Side-chain changes in a minibinder against a Streptomyces phosphopantetheine-binding protein

The target was a phosphopantetheine-binding protein from Streptomyces.

Target sequence: MPRALDTASLEQAVAEIWCDILDLPVTKPSEDFMASGGDSIQLLRLISRVKSEFGTELSLVEFLKEPTVESVVAAIAAQS

Starting minibinder: SKKEALKKIREEAEEQKVRARERENETALEFLEFLELAVDKFEEEDGDSPKAIRIMFFLFDIFKTGFKANDEEYLERLAEQMKEFLEELFA

Modelled complex:
């Protein structure tokens, strides 16, 4: 059941999940998952959280091409 | 170096193939065969593919986690993802 949010609110929600998984206090929407210290287990957790929170299936290959909060937001918006 | 990194990935993939054969896990073998084809492609090209190589590294790292956990559903998804990745490389 996808949430109907504007882009800024969705971006904030995704950023909170991202920071929780990566144990960061804050992130920029354009920051790279691997540059932020993300590993494969944390990526699987991110995929799982995005599915449970927004009903969105993230593609590993597509996400890894641009692994950012912005890309997650775009994926959620495209599937909503 | 790129050459050394690709050599290590191939060596590690061959080690994982031994384990996959011992467990008779055809899905893991399929992933590893696709991975080695991608390695072949990167060894053949002199062009810059640092992003694509990074994707390959990450997919292999995730494979090792899923294979160690014996998570067949994830292995099936990873084999499909590796196949798609390979198709894009040869496009």
């Amino acid at each position: 059941m996808p949430r109907a949010l504007d882009t800024a609110s969705l971006e904030q929600a995704v950023a909170e999940i991202w920071c929780d998984i990566l144990d960061l206090p804050v992130t920029k929407p354009s920051e790279d998952f691997m540059a932020s210290g993300g590993d494969s287990i944390q990526l699987l957790r991110l995929i799982s959280r995005v599915k449970s929170e927004f009903g969105t299936e993230l593609s590993l290959v597509e996400f890894l091409k641009e692994p950012t909060v912005e890309s997650v937001v775009a994926a959620i918006a495209a599937q909503s | 170096s790129k050459k050394e990194a690709l050599k290590k990935i191939r060596e590690e993939a061959e080690e994982q193939k031994v384990r996959a054969r011992e467990r008779e896990n055809e899905t893991a073998l399929e992933f590893l065969e696709f991975l080695e084809l991608a390695v072949d492609k990167f060894e053949e090209e002199d062009g810059d593919s640092p992003k694509a190589i990074r994707i390959m590294f990450f997919l292999f790292d995730i494979f090792k986690t899923g294979f160690k956990a014996n998570d067949e559903e994830y292995l099936e998804r990873l084999a499909e993802q590796m196949k798609e990745f390979l198709e894009e490389l040869f496009a």

All structures and outcomes here are computational predictions, and none was measured in an experiment.

1. The first round combined Ile62Ala in the binder's third helix with Phe85Leu in its fourth, and ranked worse than the starting design. Ile62 had rested against target Leu44 and Leu60, and Phe85 against target Val61. With both side chains smaller, the binder could not be placed reliably, perhaps because too much nonpolar surface had gone. The starting design remained the running best.

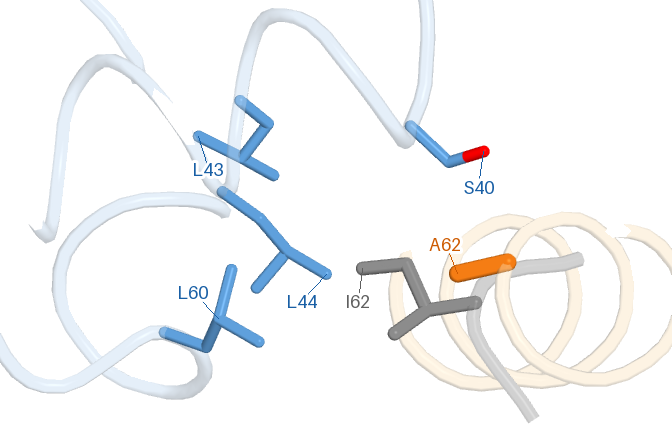
Ile62Ala near target Ser40, Leu43, Leu44 and Leu60, with the old side chain in gray, the new one in orange and target residues in blue. Throughout, dashed lines are the polar contacts of just the one model drawn; the description keeps to bonds found in a majority of the models.

2. With Phe58Ile in helix 3 and Arg77Tyr in helix 4, the design ranked far higher. Phe58 had spread over target Met34, Asp39, Ser40 and Leu64, whereas isoleucine touched only Leu64. Arg77 had lacked a lasting partner, but tyrosine lay against target Ile47 and Leu60 and hydrogen-bonded to the backbone of target Leu58. A ring with a polar tip plausibly suits such a greasy patch beside exposed backbone. Binder Glu84 also reached target Ser59 and Val61, while binder Arg54 lost its salt bridge to target Asp32. Both changes were carried forward.

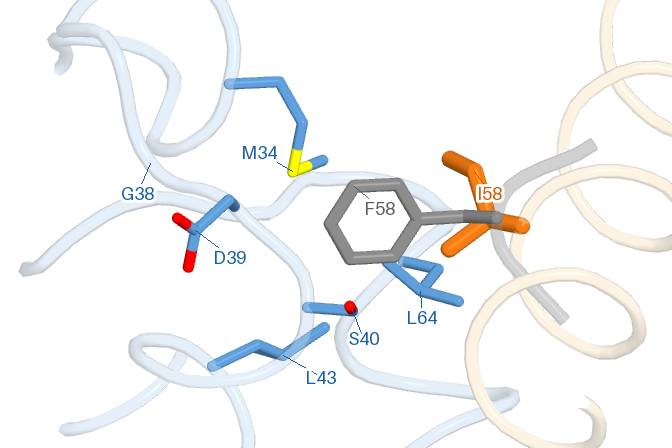
Phe58Ile beside target Met34, Asp39, Ser40 and Leu64.

3. Leu59Phe, in helix 3, together with Phe85Leu ranked far below the running best. Binder Leu59 had touched target Leu60, and Phe85 target Val61, but the variant had no dependable binding mode. Both designs containing Leu85 had now ended this way, hinting that the aromatic ring mattered, although it was never removed alone. Neither change was kept.

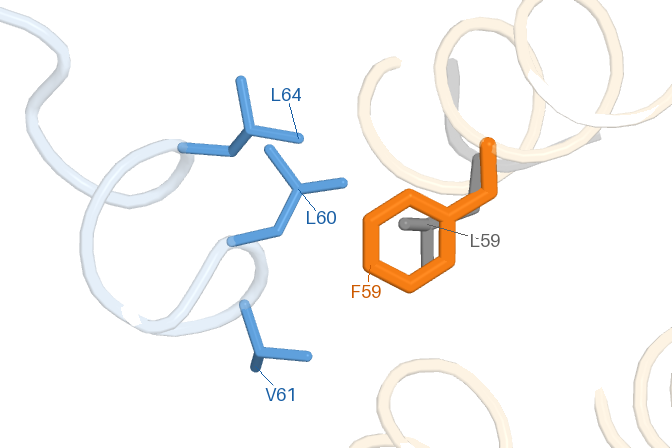
Leu59Phe near target Leu60, Val61 and Leu64.

4. Ile62Ala, paired this time with Tyr74Met in helix 4, was expected to give a much stronger binder. Ile62 had contacted target Ser40, Leu43, Leu44 and Leu60, and alanine retained only Leu44. Methionine met target Leu44 as tyrosine had, and binder Thr65 gained contact with target Ile41. A smaller residue and a more flexible one may have let the helices settle around Leu44. This became the running best, showing that the poor first round did not rule out Ala62.

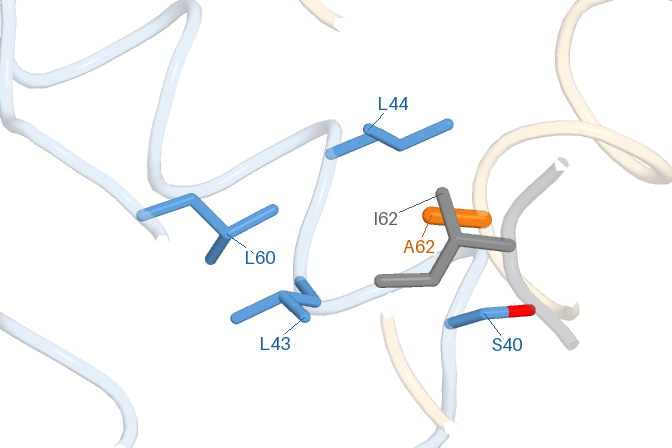
Ile62Ala among target Ser40, Leu43, Leu44 and Leu60.

5. Next came Ala62Glu/Tyr77Lys, which ranked far worse and was discarded. Ala62 had faced target Leu44, while Tyr77 had covered target Ile47 and Leu60 and bonded to the backbone of target Leu58 and Leu60. The variant could not be positioned with any certainty. Both changes put charges against largely nonpolar surface, where shedding water would probably be costly.

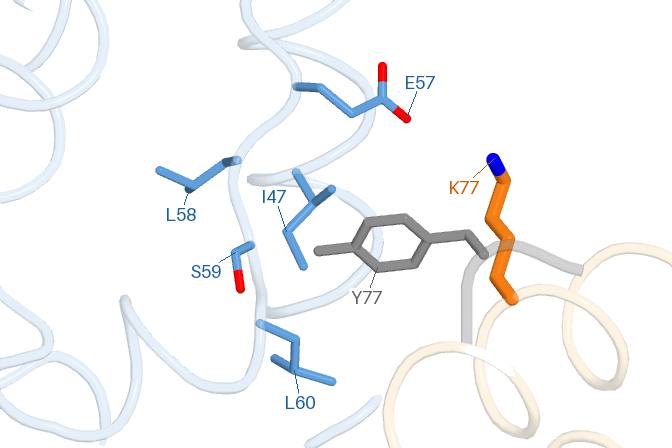
Tyr77Lys beside target Ile47, Glu57, Leu58 and Leu60.

6. The predicted binder was much weaker with Lys51Arg in helix 3 and Leu78Phe in helix 4. Arginine preserved lysine's contact and backbone hydrogen bond with target Lys65. Phenylalanine added target Leu60 to the Leu44 contact of Leu78, but binder Thr65 lost both its hydrogen bond to target Ser40 and its contact with Leu44. The larger ring may have propped the surfaces apart. The pair was dropped.

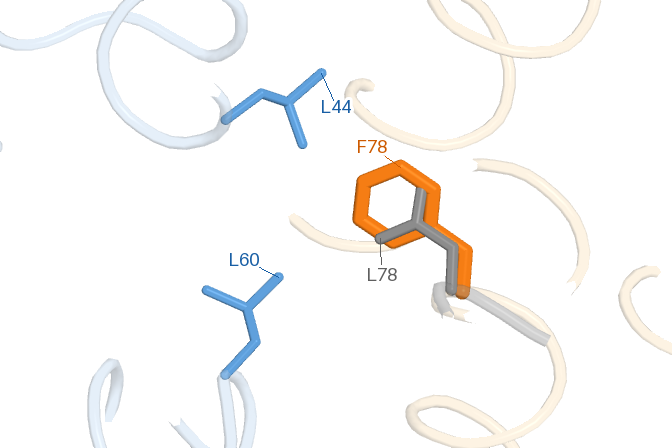
Leu78Phe next to target Leu44 and Leu60.

7. Lys51Glu/Glu73Ser, in helices 3 and 4, ranked about level with the running best and was not adopted. Binder Lys51 had bonded to the backbone of target Lys65, and binder Glu73 had formed a salt bridge with target Lys51. Neither replacement engaged the target consistently. These polar links seemed dispensable, perhaps because water competes well for them.

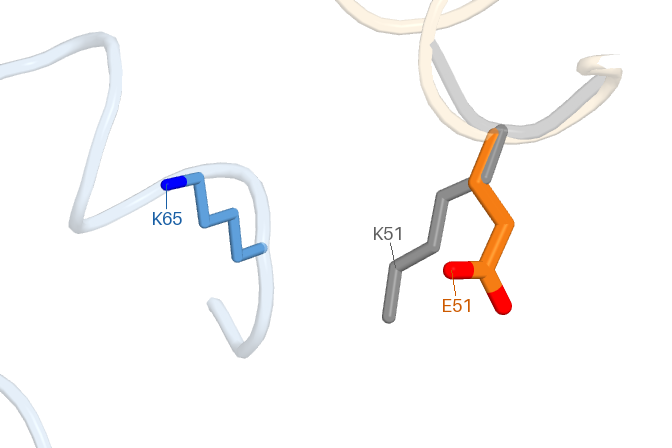
Lys51Glu near target Lys65.

8. Ile58Phe/Tyr77Gln ranked far lower. The restored Phe58 kept target Met34 and reached Asp39 and Ser40, but gave up Leu64. Glutamine abandoned tyrosine's site at target Ile47, Leu58 and Leu60, hydrogen-bonding instead to target Ser48 and the backbone of Leu44. The bonds from binder Thr65 to target Ser40 and from binder Glu84 to target Ser59 also disappeared. The new polar contacts apparently could not replace the old arrangement, so Ile58 and Tyr77 stayed.

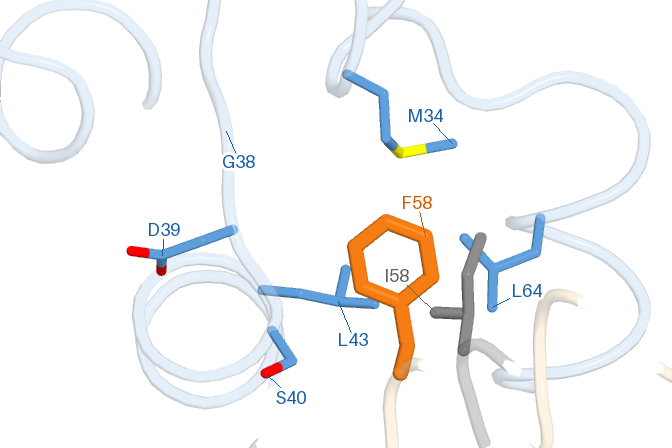
Ile58Phe beside target Met34, Asp39, Ser40 and Leu64.

9. A weaker binder was expected from Ala62Leu with Glu88Asp, near the end of helix 4. Leucine added target Ser40 to alanine's Leu44 contact, but binder Thr65 lost hold of both, and Tyr77 lost its bond to the backbone of target Leu58. Aspartate, like glutamate, paired with target Lys65 while lying near the like-charged target Glu62. Crowding by leucine was one possible cause, though the shorter acid could also have contributed. Neither was retained.

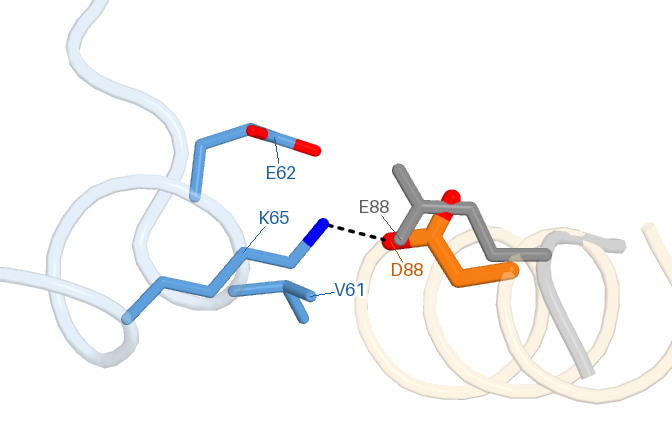
Glu88Asp near target Val61, Glu62 and Lys65.

10. Lys51Gln with Glu80Arg, in helix 4, ranked higher. Glutamine kept the hydrogen bond to the backbone of target Lys65, though not lysine's other contact with that residue. Glu80 had had no regular partner, whereas arginine formed a salt bridge with target Glu57, which Tyr77 now touched too. Offering an opposite charge to this acidic loop residue was a likely benefit, as was removing a positive charge near target Lys65. Both changes entered the running best.

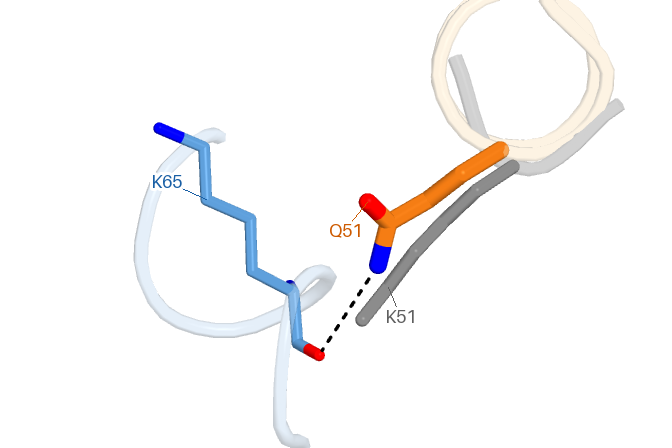
Lys51Gln beside target Lys65.

11. The combination Ala62Asp/Glu88Asp ranked worse and was set aside. Asp62 kept alanine's contact with target Leu44 and added hydrogen bonding to target Ser40, but binder Leu78 lost touch with Leu44. Asp88 had the same charged neighbors as Glu88. The added bonding may not have repaid the cost of an acid beside a leucine. However, Asp88 was shared with round 9 and could have contributed to both declines.

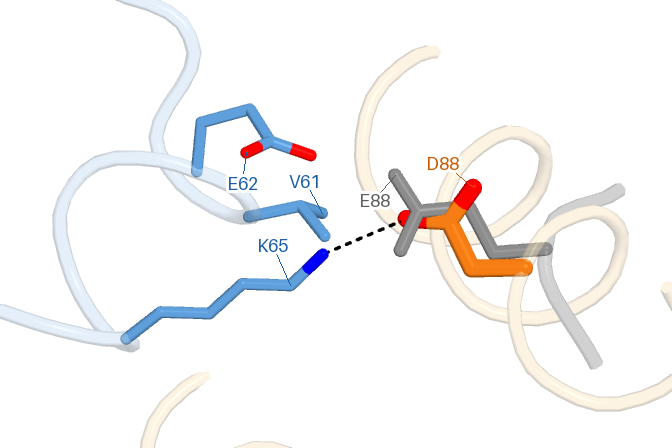
Glu88Asp alongside target Val61, Glu62 and Lys65.

12. Phe63Leu in helix 3 and Glu84Gln in helix 4 left the ranking essentially unchanged. Position 63 stayed clear of the target with either residue. Glutamine maintained glutamate's hydrogen bond to target Ser59 and its contact with Val61, while removing a negative charge near target Glu62. Binder Leu78 slipped off target Leu44. Position 84 evidently did not need its charge, but the running best stood.

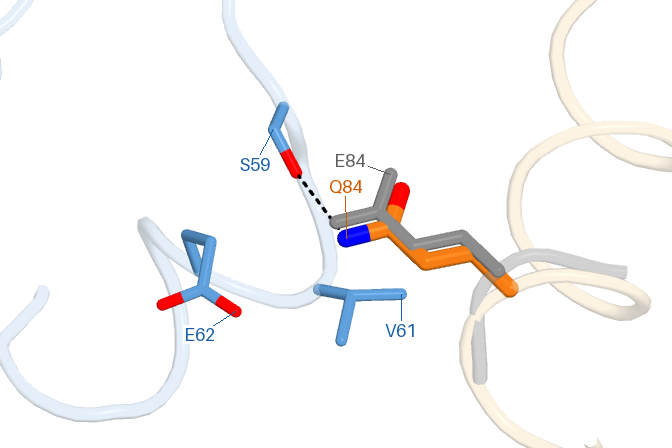
Glu84Gln near target Ser59, Val61 and Glu62.

13. Ile58Lys/Arg80His was expected to be a far weaker binder. Ile58 had contacted target Met34 and Leu64, and lysine held only Leu64. The shorter, mostly neutral histidine lost arginine's salt bridge to target Glu57, and binder Thr65 no longer bonded to target Ser40. Either a charge on a nonpolar patch or the missing ion pair could have been responsible. Both changes were rejected.

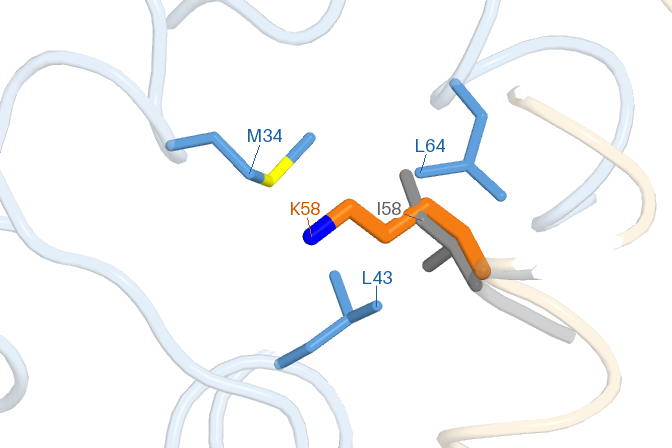
Ile58Lys beside target Met34, Leu43 and Leu64.

14. Asp61Ala/Thr65Asp, both in helix 3, ranked much the same as the running best and were not taken forward. Asp61 had hydrogen-bonded to target Ser40, which alanine only grazed. Asp65 preserved threonine's bond to Ser40 and its contact with target Ile41, though not with Leu44. A polar partner at position 65 may have been enough to satisfy the serine.

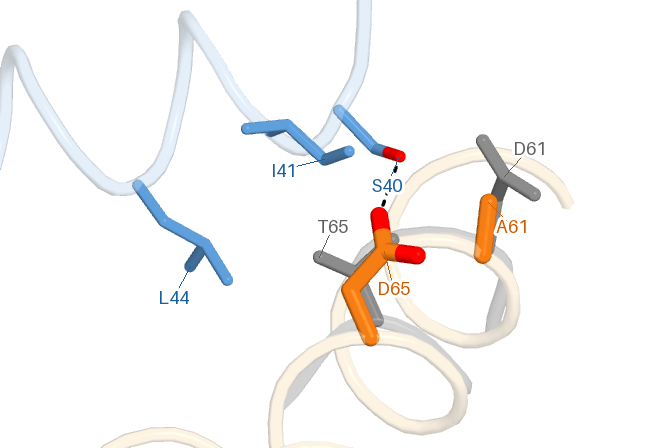
Thr65Asp and Asp61Ala around target Ser40, Ile41 and Leu44.

15. The ranking also held steady for Ala62Val with Gln81Glu in helix 4. Valine extended alanine's reach from target Leu44 to Ser40, Leu43 and Leu60. Glutamate retained glutamine's bonds to the backbone of target Leu60 and Val61 and added one to Ser59. Meanwhile binder Glu84 lost target Ser59 and Val61, and binder Leu78 lost target Leu44. Gains and losses may have cancelled, and the running best was unchanged.

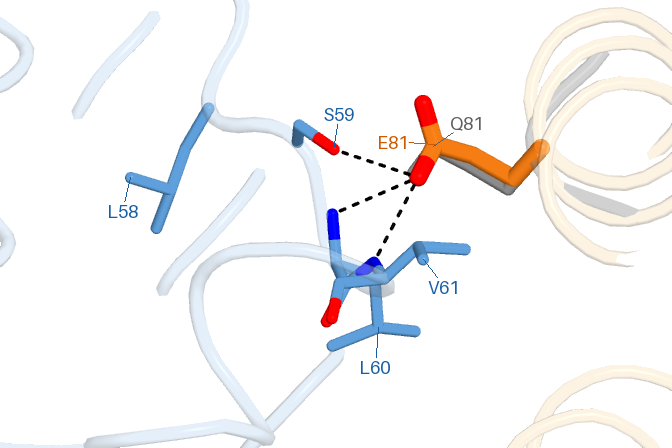
Gln81Glu against target Leu58, Ser59, Leu60 and Val61.

16. With Arg80Pro/Gln81Phe, the design ranked far worse and was discarded. Proline gave up the salt bridge to target Glu57 and probably strained helix 4. Phenylalanine could not make glutamine's side-chain hydrogen bonds to the backbone of target Leu60 and Val61, and lay against target Leu44 and Ile47 instead. The whole binder moved, breaking the bonds from its Gln51 to target Lys65 and from its Thr65 to target Ser40.

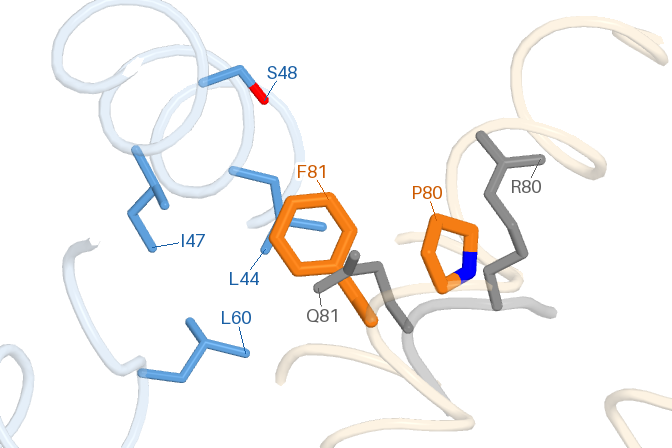
Gln81Phe and Arg80Pro near target Leu44, Ile47, Ser48 and Leu60, with the old binder laid onto the new pose.

17. Arg54Glu, in helix 3, plus Leu78Phe ranked much lower. Arg54 had only brushed target Met34 and Leu64, and glutamate made no lasting contact. As in round 6, Phe78 touched target Leu60 as well as Leu44, and binder Thr65 lost its bond to target Ser40. The repetition suggested that phenylalanine was too bulky here, though it was never tried alone. Arg54 and Leu78 remained.

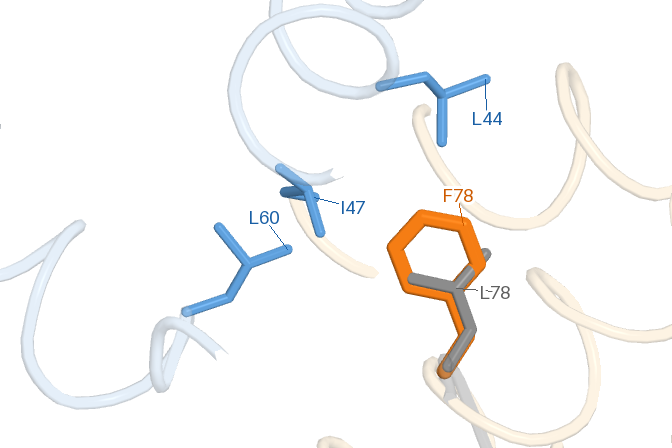
Leu78Phe beside target Leu44, Ile47 and Leu60.

18. A far weaker binder was predicted for Tyr77Asn/Glu84Asp. Tyr77 had spanned target Ile47, Glu57, Leu60 and the backbone of Leu58, while Glu84 had reached target Ser59 and Val61. Both replacements lost these contacts, probably because they were too short. The salt bridge from binder Arg80 to target Glu57 vanished too, as did binder Thr65's hold on target Ser40 and Leu44. Neither change survived.

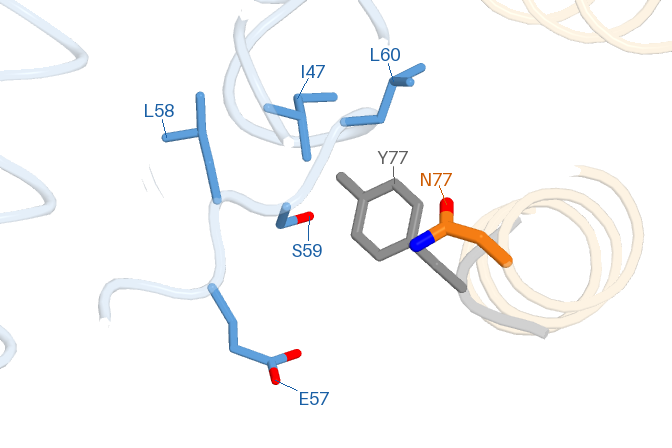
Tyr77Asn near target Ile47, Glu57, Leu58 and Leu60.

19. Ile55Val, in helix 3, with Glu84Gln ranked far below the running best and was not kept. Valine still touched target Leu64, as isoleucine had. Gln84 kept the bond to target Ser59 but lost Val61, and binder Thr65 let go of target Ser40 and Leu44. Since Gln84 had been tolerated in round 12, suspicion fell on the smaller Val55 or on the combination, although the contacts did not fully explain so large a drop.

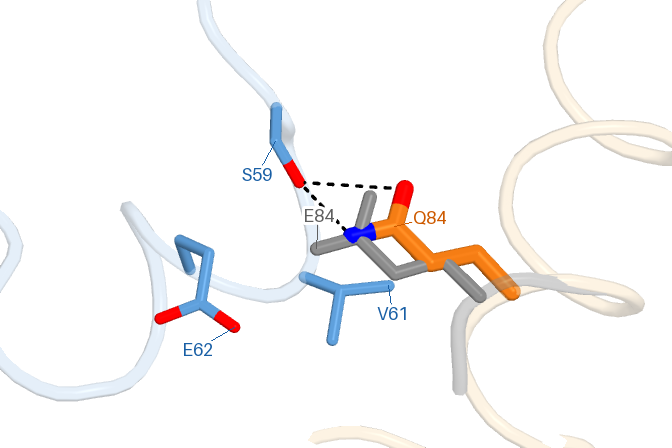
Glu84Gln beside target Ser59, Val61 and Glu62.

The best design overall came from round 10. It carried Lys51Gln/Phe58Ile/Ile62Ala/Tyr74Met/Arg77Tyr/Glu80Arg, had a confidently predicted interface and ranked far higher than the starting design.

Final minibinder: SKKEALKKIREEAEEQKVRARERENETALEFLEFLELAVDKFEEEDGDSPQAIRIMFILFDAFKTGFKANDEEMLEYLARQMKEFLEELFA

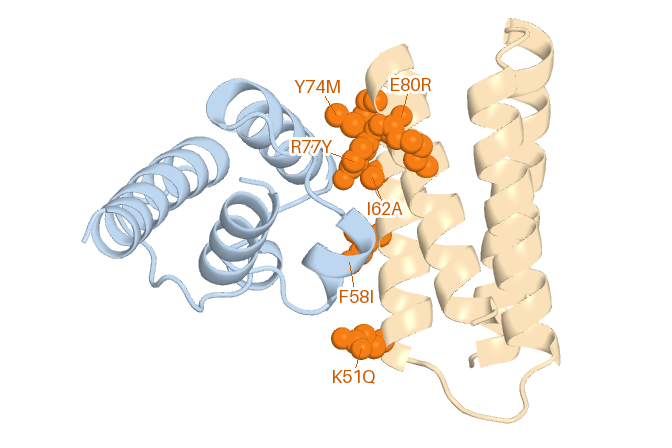
The final complex, with the target in pale blue, the binder in pale orange and side chains that differ from the start as orange spheres.

For this target, the predictions favored well-fitted nonpolar side chains from binder helices 3 and 4, though changes always came in pairs and individual roles remain inferences. Binder Ile55 and Ile58 covered target Leu64, with Ile58 also meeting Met34. Binder Leu59 met target Leu60, and Phe85 met target Val61. Around target Leu44, the preferred set was a small residue at binder position 62 (alanine, with valine tolerated), methionine at 74 and leucine at 78.

Along the target's Glu57 to Val61 stretch, the predictions favored tyrosine at binder position 77, arginine at 80, and glutamine or glutamate at 81 and 84, all long enough to reach their polar partners. A hydrogen bond from binder position 65 to target Ser40, by threonine or aspartate, was a useful sign of fit, since every variant seen to lose it ranked lower. Binder positions 51, 61, 63 and 73 appeared more forgiving.

The predictions argued against lysine or phenylalanine at binder position 58, an acid or leucine at 62, phenylalanine at 59, 78 or 81, and proline at 80. Replacing Tyr77, or shortening the side chains at 55, 84, 85 or 88, also accompanied lower rankings. Extra contacts did not by themselves make a stronger predicted binder, particularly when they came at the expense of existing ones.